Q: The target is the bacterial YcgL domain-containing protein BW247_15695, with this sequence: MKCFVYRSERRADTYLYLPRADDFSTVPEALMRVFGKASLALEFELTPARKLAQAEPRQVMESLREQGFYLQMPPANETLI

The starting antibody Fv, numbered sequentially along each chain, is: VH: QVQLQESGAEVMKPGASVKISCKATGYTITDHKMEWVKQRPGHGLEWIGEIYPSKGKTYYNEKFKGKATFTADTSSNTAYMQLSSLTSEDSAVYYCARSQQYMGYWGQGTTLTVSS VL: DIELTQSPATLSVTPGDSVSLSCRASQSDILLLHWYQQKSHESPRLLIKYIMMLESGIPSRFSGSGSGTDFTLSINSVETEDFGMYFCQQGDSNPYTFGGGTKLEIK

The predicted pose of the binder on its target:
């Protein structure tokens, strides 16, 4: 499936994955207010075999099909902030 | 249908170790991360940590480092949490939960009682 | 750690009442703020994800709102099956944390 990845201007290392370019209609307004301005960082073909640094490809694919977006947060490191 | 079946209730003595299992059906555990949560009366819900079973990557709440250890067995589709050096403070209900940035599916809970 | 303070601790209502449960965070700009229901002798159940997104299969009388540090779970016309514990949870920062809970009980 086609995947479009947007970087948050306000939140470091925080990304939104969408199935259609520039279509944020499926993302909750409250989430978008905190996420802030989004800039396209990457587009690629997502497959079950695709290796992702901080997500499982099938988890992302399921999220895109079921809710229309996937939010990638920074890793759950001990030192945050 | 996604289901998480935890191992049965345990009664343990102080100083022992216990291993709680969380068997997944309806999905493959390598596709999602697994959270572990502790619940005691008066202490609410506490996040223990998480595992990414595909790579075995783990992240712990600092409070539980050295207490809890997560593993996963992909061949049996089962996640595990081991609790070491048990004390009365470890008496609680323990949950596993599958997550996609939120805990959408929960095990039924494992009651652990640590008494002398 | 991000602390979540829920209030009130207990809320006594009659079926049919509309109620609001508060969750206050110690930090602003929370992305992952979720709400769970836990009935007696049951596991938690996800109700609301991402502050306001209703989980599939959850009745539309439940809603979530909030911004900054103040978040609210609202129940429009409480039903008898709604009595139990309600917890907010943040997933933005390790350790992920839960609020202390609000008990919704029959008056």
């Amino acid at each position: 499936m086609k995947c479009f990845v947007y970087r948050s201007e306000r939140r470091a290392d925080t990304y939104l994955y969408l199935p259609r370019a520039d279509d944020f209609s499926t993302v909750p307004e409250a989430l978008m207010r905190v996420f802030g301005k989004a800039s396209l960082a990457l587009e690629f073909e997502l497959t079950p075999a695709r290796k992702l640094a901080q997500a499982e490809p099938r988890q992302v694919m399921e999220s895109l099909r079921e809710q229309g977006f996937y939010l990638q947060m920074p890793p759950a490191n001990e030192t945050l902030i | 249908q996604v289901q998480l079946q935890e191992s049965g209730a345990e009664v343990m003595k102080p100083g022992a170790s216990v291993k709680i299992s969380c068997k997944a059906t309806g999905y493959t555990i390598t596709d999602h991360k697994m959270e572990w949560v502790k619940q005691r009366p008066g202490h609410g819900l506490e996040w223990i940590g998480e595992i990414y079973p595909s790579k075995g990557k783990t992240y712990y709440n600092e409070k539980f480092k050295g207490k809890a250890t997560f593993t996963a067995d992909t061949s049996s589709n089962t996640a595990y949490m081991q609790l070491s050096s048990l004390t009365s403070e470890d008496s609680a209900v323990y949950y596993c939960a599958r997550s996609q940035q939120y805990m959408g599916y929960w095990g039924q809970g494992t009651t652990l009682t640590v008494s002398s | 750690d991000i602390e979540l303070t829920q209030s009130p601790a207990t809320l006594s209502v009659t079926p049919g009442d509309s109620v609001s449960l508060s969750c206050r965070a110690s930090q602003s700009d929370i992305l992952l703020l979720h709400w769970y229901q836990q009935k007696s002798h049951e596991s938690p159940r996800l109700l609301i994800k991402y502050i306001m997104m209703l989980e599939s299969g959850i009745p539309s009388r439940f809603s979530g709102s909030g911004s900054g540090t103040d978040f609210t779970l609202s129940i429009n016309s409480v039903e008898t099956e709604d009595f139990g514990m309600y917890f907010c949870q943040q997933g933005d920062s390790n350790p992920y944390t839960f609020g202390g809970g609000t008990k919704l009980e029959i008056k």

Where does it sit?

A: VH faces target E56, R58, Q59 and E62. VL covers a hydrophobic patch that includes target L31, V34, F69, L71 and M73, and pairs acidic side chains with target R10 and R11. All structures and binding effects here are computed predictions, not experimental measurements.

Q: What does Q to N at VH position 101, in CDR-H3, do?

A: It is predicted to stabilize the complex. Both amides hydrogen-bond to the backbone of target L71, but with asparagine, VH Q100 also packs against target Y70 and VL M53 against target Q67. The shorter side chain may let the surfaces settle closer. This variant becomes the template, the best design so far, on which further mutations are made.

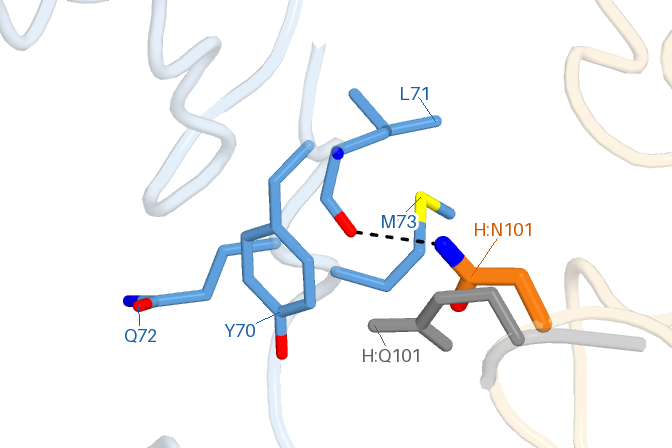
VH Q101N is shown near target Y70, L71 and M73, with the old side chain gray, the new one orange and target residues blue. Here and below, any dashes link polar atoms that lie close in one sampled model; the discussion ignores those that don't recur across predictions.

Q: And R to M at VH position 98, at the base of that loop?

A: Predicted binding is essentially unchanged. The arginine's salt bridge to target E62 disappears, methionine finds no lasting contact, and VL M52 leaves target E29. The bridge apparently adds little, perhaps because water competes for both charges. The template keeps arginine.

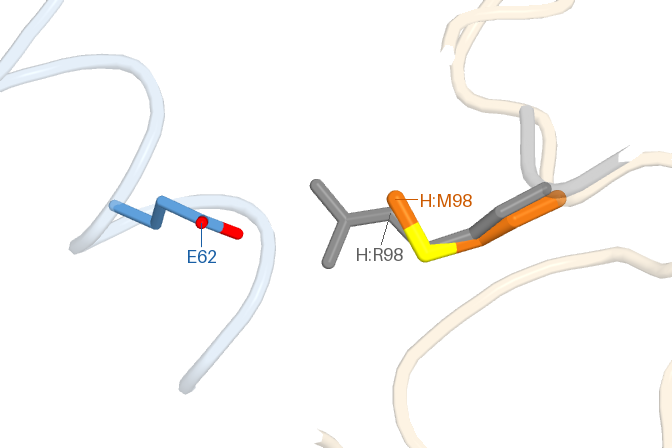
VH R98M is shown with target E62.

Q: What about Y to I at VH position 59, in CDR-H2, with Q to K at VH position 100?

A: Together they are predicted to diminish binding. Isoleucine keeps the tyrosine's contact with target A76 but not with E78. Lysine gains salt bridges to target E62 and E66, while giving up the glutamine's packing on Y70 and hydrogen bond to the L71 backbone. The new charge pairs may not repay those losses, though either mutation could be responsible. Neither is kept.

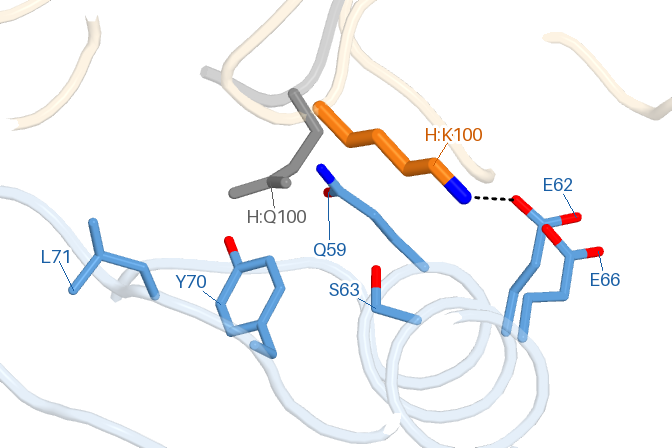
VH Q100K is shown with target Q59, E62, E66, Y70 and L71.

Q: How does K to R at VH position 55, in CDR-H2, fare alongside S to K at VH position 99?

A: The pair is predicted to boost binding and enters the template. The lysine at 55 has no stable contact, whereas arginine forms a salt bridge with target E56 and hydrogen-bonds to the backbone of L52, A53 and A55. Its guanidinium group offers several donors, which suits exposed backbone carbonyls. VH 99 goes from grazing target Q59 to a backbone hydrogen bond with it, and VH Y52 engages target E56. Arginine looks important, but its share is not isolated.

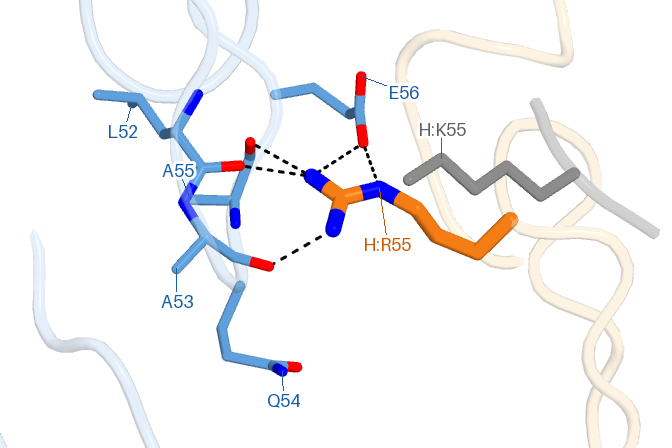
VH K55R is shown beside target L52 through E56.

Q: What happens with D to S at VL position 29, in CDR-L1?

A: The complex is predicted to be about as stable as before. Serine loses the salt bridge to target R10 but retains the backbone hydrogen bond to R11, so the charge seems dispensable. Aspartate stays in the template.

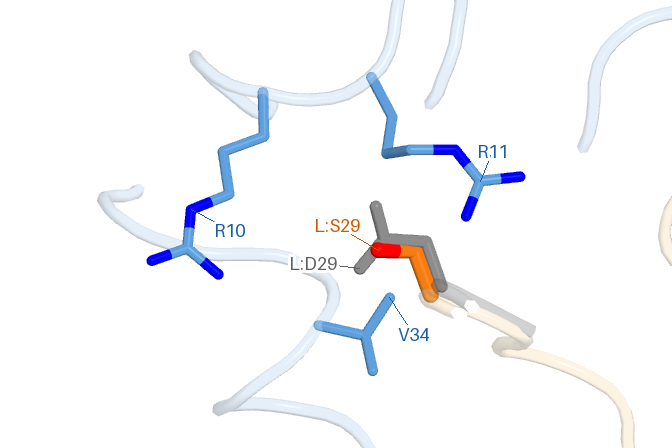
VL D29S is shown with target R10, R11 and V34.

Q: And Y to R at VL position 50, in CDR-L2?

A: This is predicted to destabilize the complex severely. The tyrosine lies against target L31 and F69, and arginine probably fails because it puts a charge where a ring covers hydrophobic surface. The variant cannot be placed reliably on the target, so its contacts are unknown. Tyrosine remains.

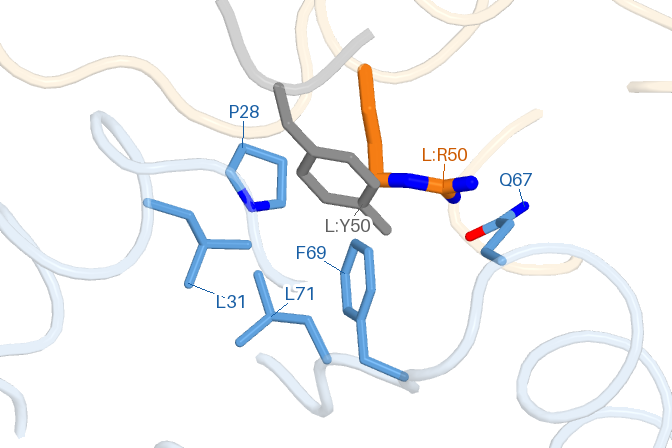
VL Y50R is shown with target P28, L31, F69 and L71.

Q: What comes of combining N to L at VH position 101, D to E at VL position 29, and Y to F at VL position 96, in CDR-L3?

A: The combination is predicted to diminish binding sharply and is dropped. Leucine trades the hydrogen bond to the target L71 backbone for packing on L71 and M73. Glutamate preserves the aspartate's contacts with target R10 and R11, and phenylalanine loses only a faint touch on A76. Leaving a backbone group without its polar partner is a plausible cause, but the three effects cannot be separated.

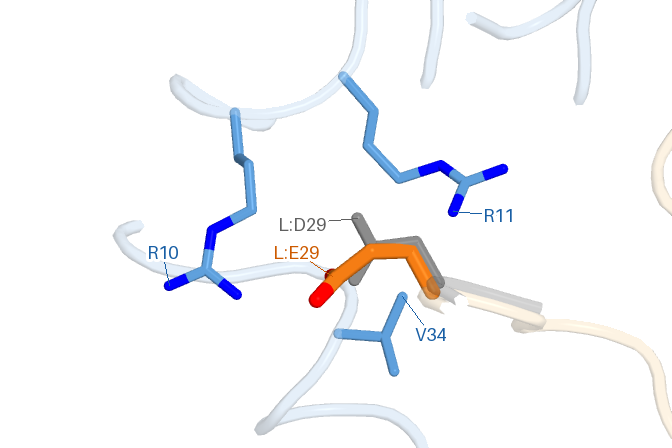
VL D29E is shown with target R10, R11 and V34.

Q: What about E to Y at VH position 50 with S to D at VH position 54, both in CDR-H2?

A: They are predicted to destabilize the complex greatly, so the template stands. Tyrosine packs on target A76 and bonds to its backbone, where glutamate hardly reaches. Aspartate, however, replaces the serine's hydrogen bond to target E56 with a nearby like charge. VH R55 also loses its bonds to target A53 and A55, and VH H32 its bond to Q59. Repulsion may be unsettling the loop, although the tyrosine could contribute.

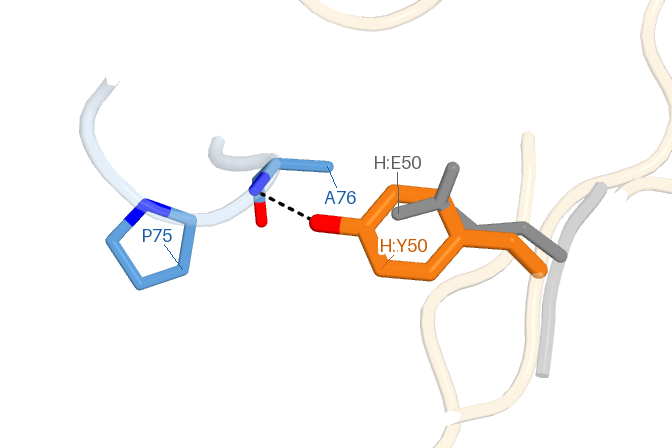
VH E50Y is shown with target P75 and A76.

Q: And H to F at VH position 32, in CDR-H1, with D to E at VL position 92 and Y to S at VL position 96?

A: These are predicted to stabilize the complex, and all three join the template. Phenylalanine packs on target Q59 without the histidine's hydrogen bond, glutamate maintains the salt bridge to target R11, and serine gives up a marginal contact with A76.

The gains appear elsewhere. VH K33 pairs with target E78, VH I51 packs on I81, and VH Y52 switches its hydrogen bond from E56 to the Q54 backbone, while VH Y59 leaves A76. VH may be seated better, but no single mutation can be credited.

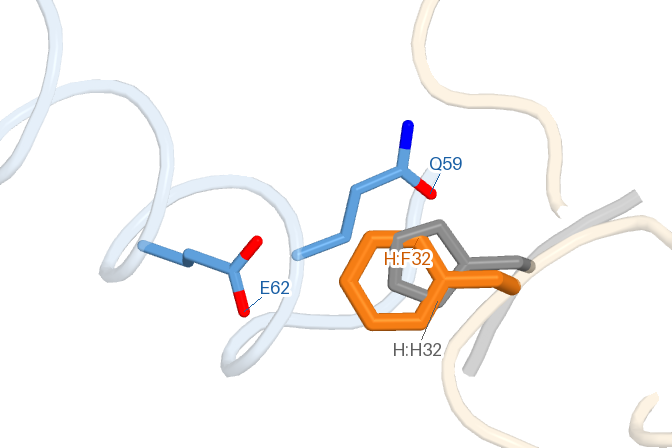
VH H32F is shown with target Q59 and E62.

Q: What follows from D to E at VH position 31 plus K to D at VH position 99?

A: This variant is predicted to diminish binding and is set aside. Glutamate adds a salt bridge to the existing packing on target R58. At 99, a lysine that only brushes target Q59 becomes an acid close to E62. Despite some new contacts around target Q59, E62 and Y70, those of VH K33 with E78 and VH I51 with I81 vanish. Repulsion from E62 may outweigh the added bridge.

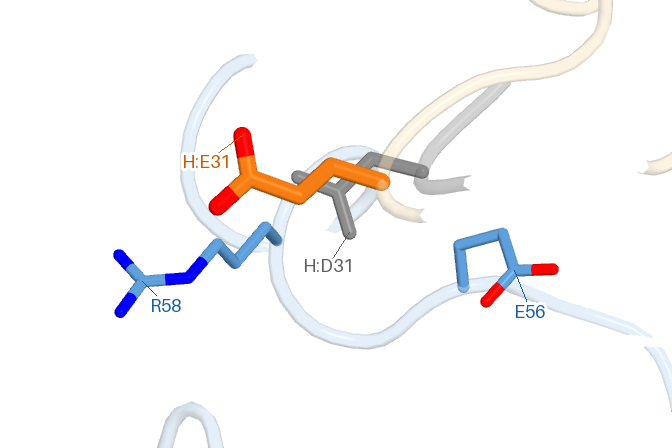
VH D31E is shown with target E56 and R58.

Q: How about F to I at VH position 32 with I to Y at VL position 30, in CDR-L1?

A: The pair is predicted to destabilize the complex markedly, and neither is adopted. Isoleucine still packs on target Q59. At VL 30, a slight touch on target V34 grows into packing on R10 and V34 and a backbone hydrogen bond to R11. But the antibody shifts, gaining contacts with target Y70, L71 and A76 while losing VH contacts with Q54, E78 and I81. Either the bulky tyrosine or the missing phenylalanine ring could move it.

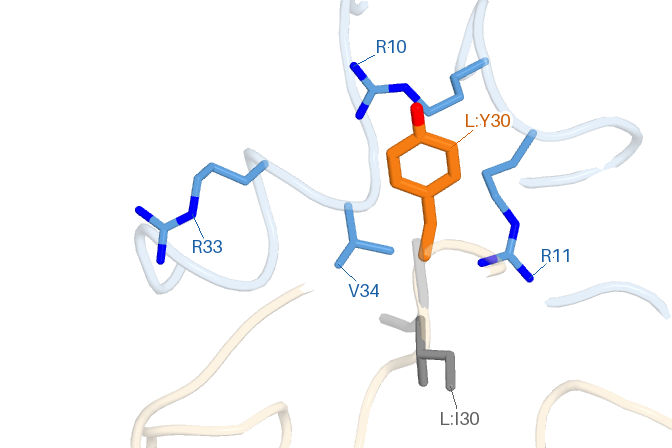
VL I30Y is shown with target R10, R11, R33 and V34, with the old binder overlaid on the new pose.

Q: What does G to Q at VH position 56 do with M to Y at VL position 52?

A: They are predicted to diminish binding and are not retained. In CDR-H2, glutamine keeps the glycine's backbone hydrogen bond with target I81 and adds packing there. In CDR-L2, methionine spans target P28, E29 and A30, but tyrosine reaches only A30. VL I51 also loses target A30, and VL L31 loses M73. A rigid ring may fit this helix poorly, though replacing glycine could also strain its loop.

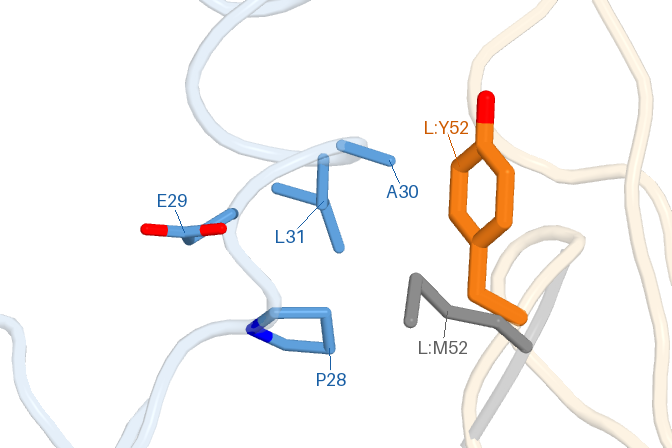
VL M52Y is shown beside target P28 through L31.

Q: And I to V at VH position 51, in CDR-H2?

A: Little change in binding is predicted. The shorter valine no longer reaches target I81, suggesting that this particular contact is worth little. The template keeps isoleucine.

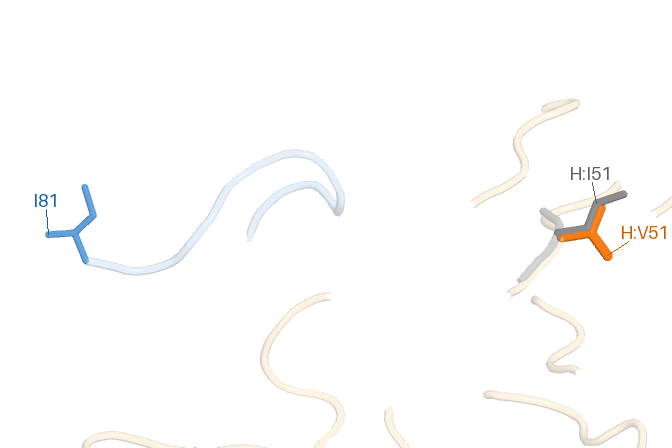
VH I51V is shown with target I81.

Q: What about F to L at VH position 32?

A: Leucine is predicted to destabilize the complex, so phenylalanine stays. Both pack on target Q59, so that contact alone does not explain it. VH Y52 moves its hydrogen bond from target Q54 back to E56, VH R55 stops packing on Q54, and VH I51 leaves I81. The flat ring may help position CDR-H2, which would also fit the isoleucine variant.

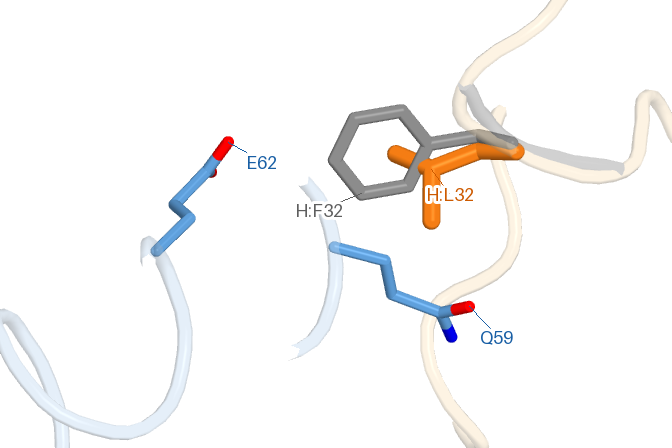
VH F32L is shown with target Q59 and E62.

Q: And T to R at VH position 30, in CDR-H1, with Y to F at VH position 102, in CDR-H3?

A: They are predicted neither to boost nor to diminish binding appreciably. Arginine, like threonine, only skims target E56. Phenylalanine packs more fully on target Q67 than tyrosine does, and VH F32 gains E62, but VH Y52 loses its bond to target Q54 and VH Q100 its packing on Q59. These changes may cancel, and the template is unchanged.

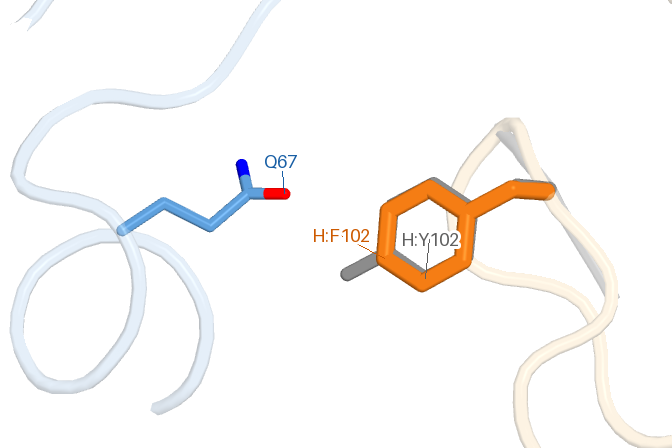
VH Y102F is shown with target Q67.

Q: Which design is best overall?

A: The template carrying VH H32F, K55R, S99K and Q101N with VL D92E and Y96S. It is predicted to bind far better than the start, with a confidently modelled interface. Its sequence is: VH: QVQLQESGAEVMKPGASVKISCKATGYTITDFKMEWVKQRPGHGLEWIGEIYPSRGKTYYNEKFKGKATFTADTSSNTAYMQLSSLTSEDSAVYYCARKQNYMGYWGQGTTLTVSS VL: DIELTQSPATLSVTPGDSVSLSCRASQSDILLLHWYQQKSHESPRLLIKYIMMLESGIPSRFSGSGSGTDFTLSINSVETEDFGMYFCQQGESNPSTFGGGTKLEIK

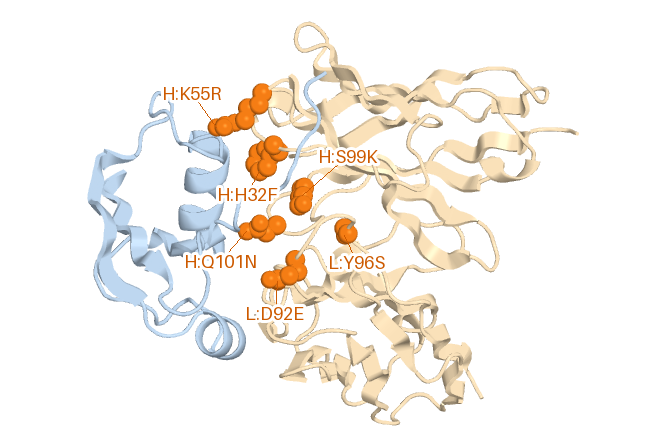
The final complex is shown with the target pale blue, the binder pale orange and side chains that differ from the start as orange spheres.

Q: What does this target want from a binder?

A: The predictions favor nonpolar cover for the patch around target L31, F69, L71 and M73, supplied by VL L31, L32 and Y50, with flexible VL M52 alongside. They favor a short amide at VH 101 for the target L71 backbone, and phenylalanine over leucine at VH 32 against Q59. From variants with several mutations, they more tentatively favor arginine at VH 55 and serine at VH 54 around target E56, and glutamine at VH 100.

The salt bridges from VH 98 and VL 29 appear optional, and extra contacts do not guarantee better predicted binding. The clearest thing to avoid is arginine at VL 50. Acids facing target E56 or E62, leucine at VH 101, and tyrosine at VL 30 or 52 also look unfavorable, though each appears only alongside other mutations.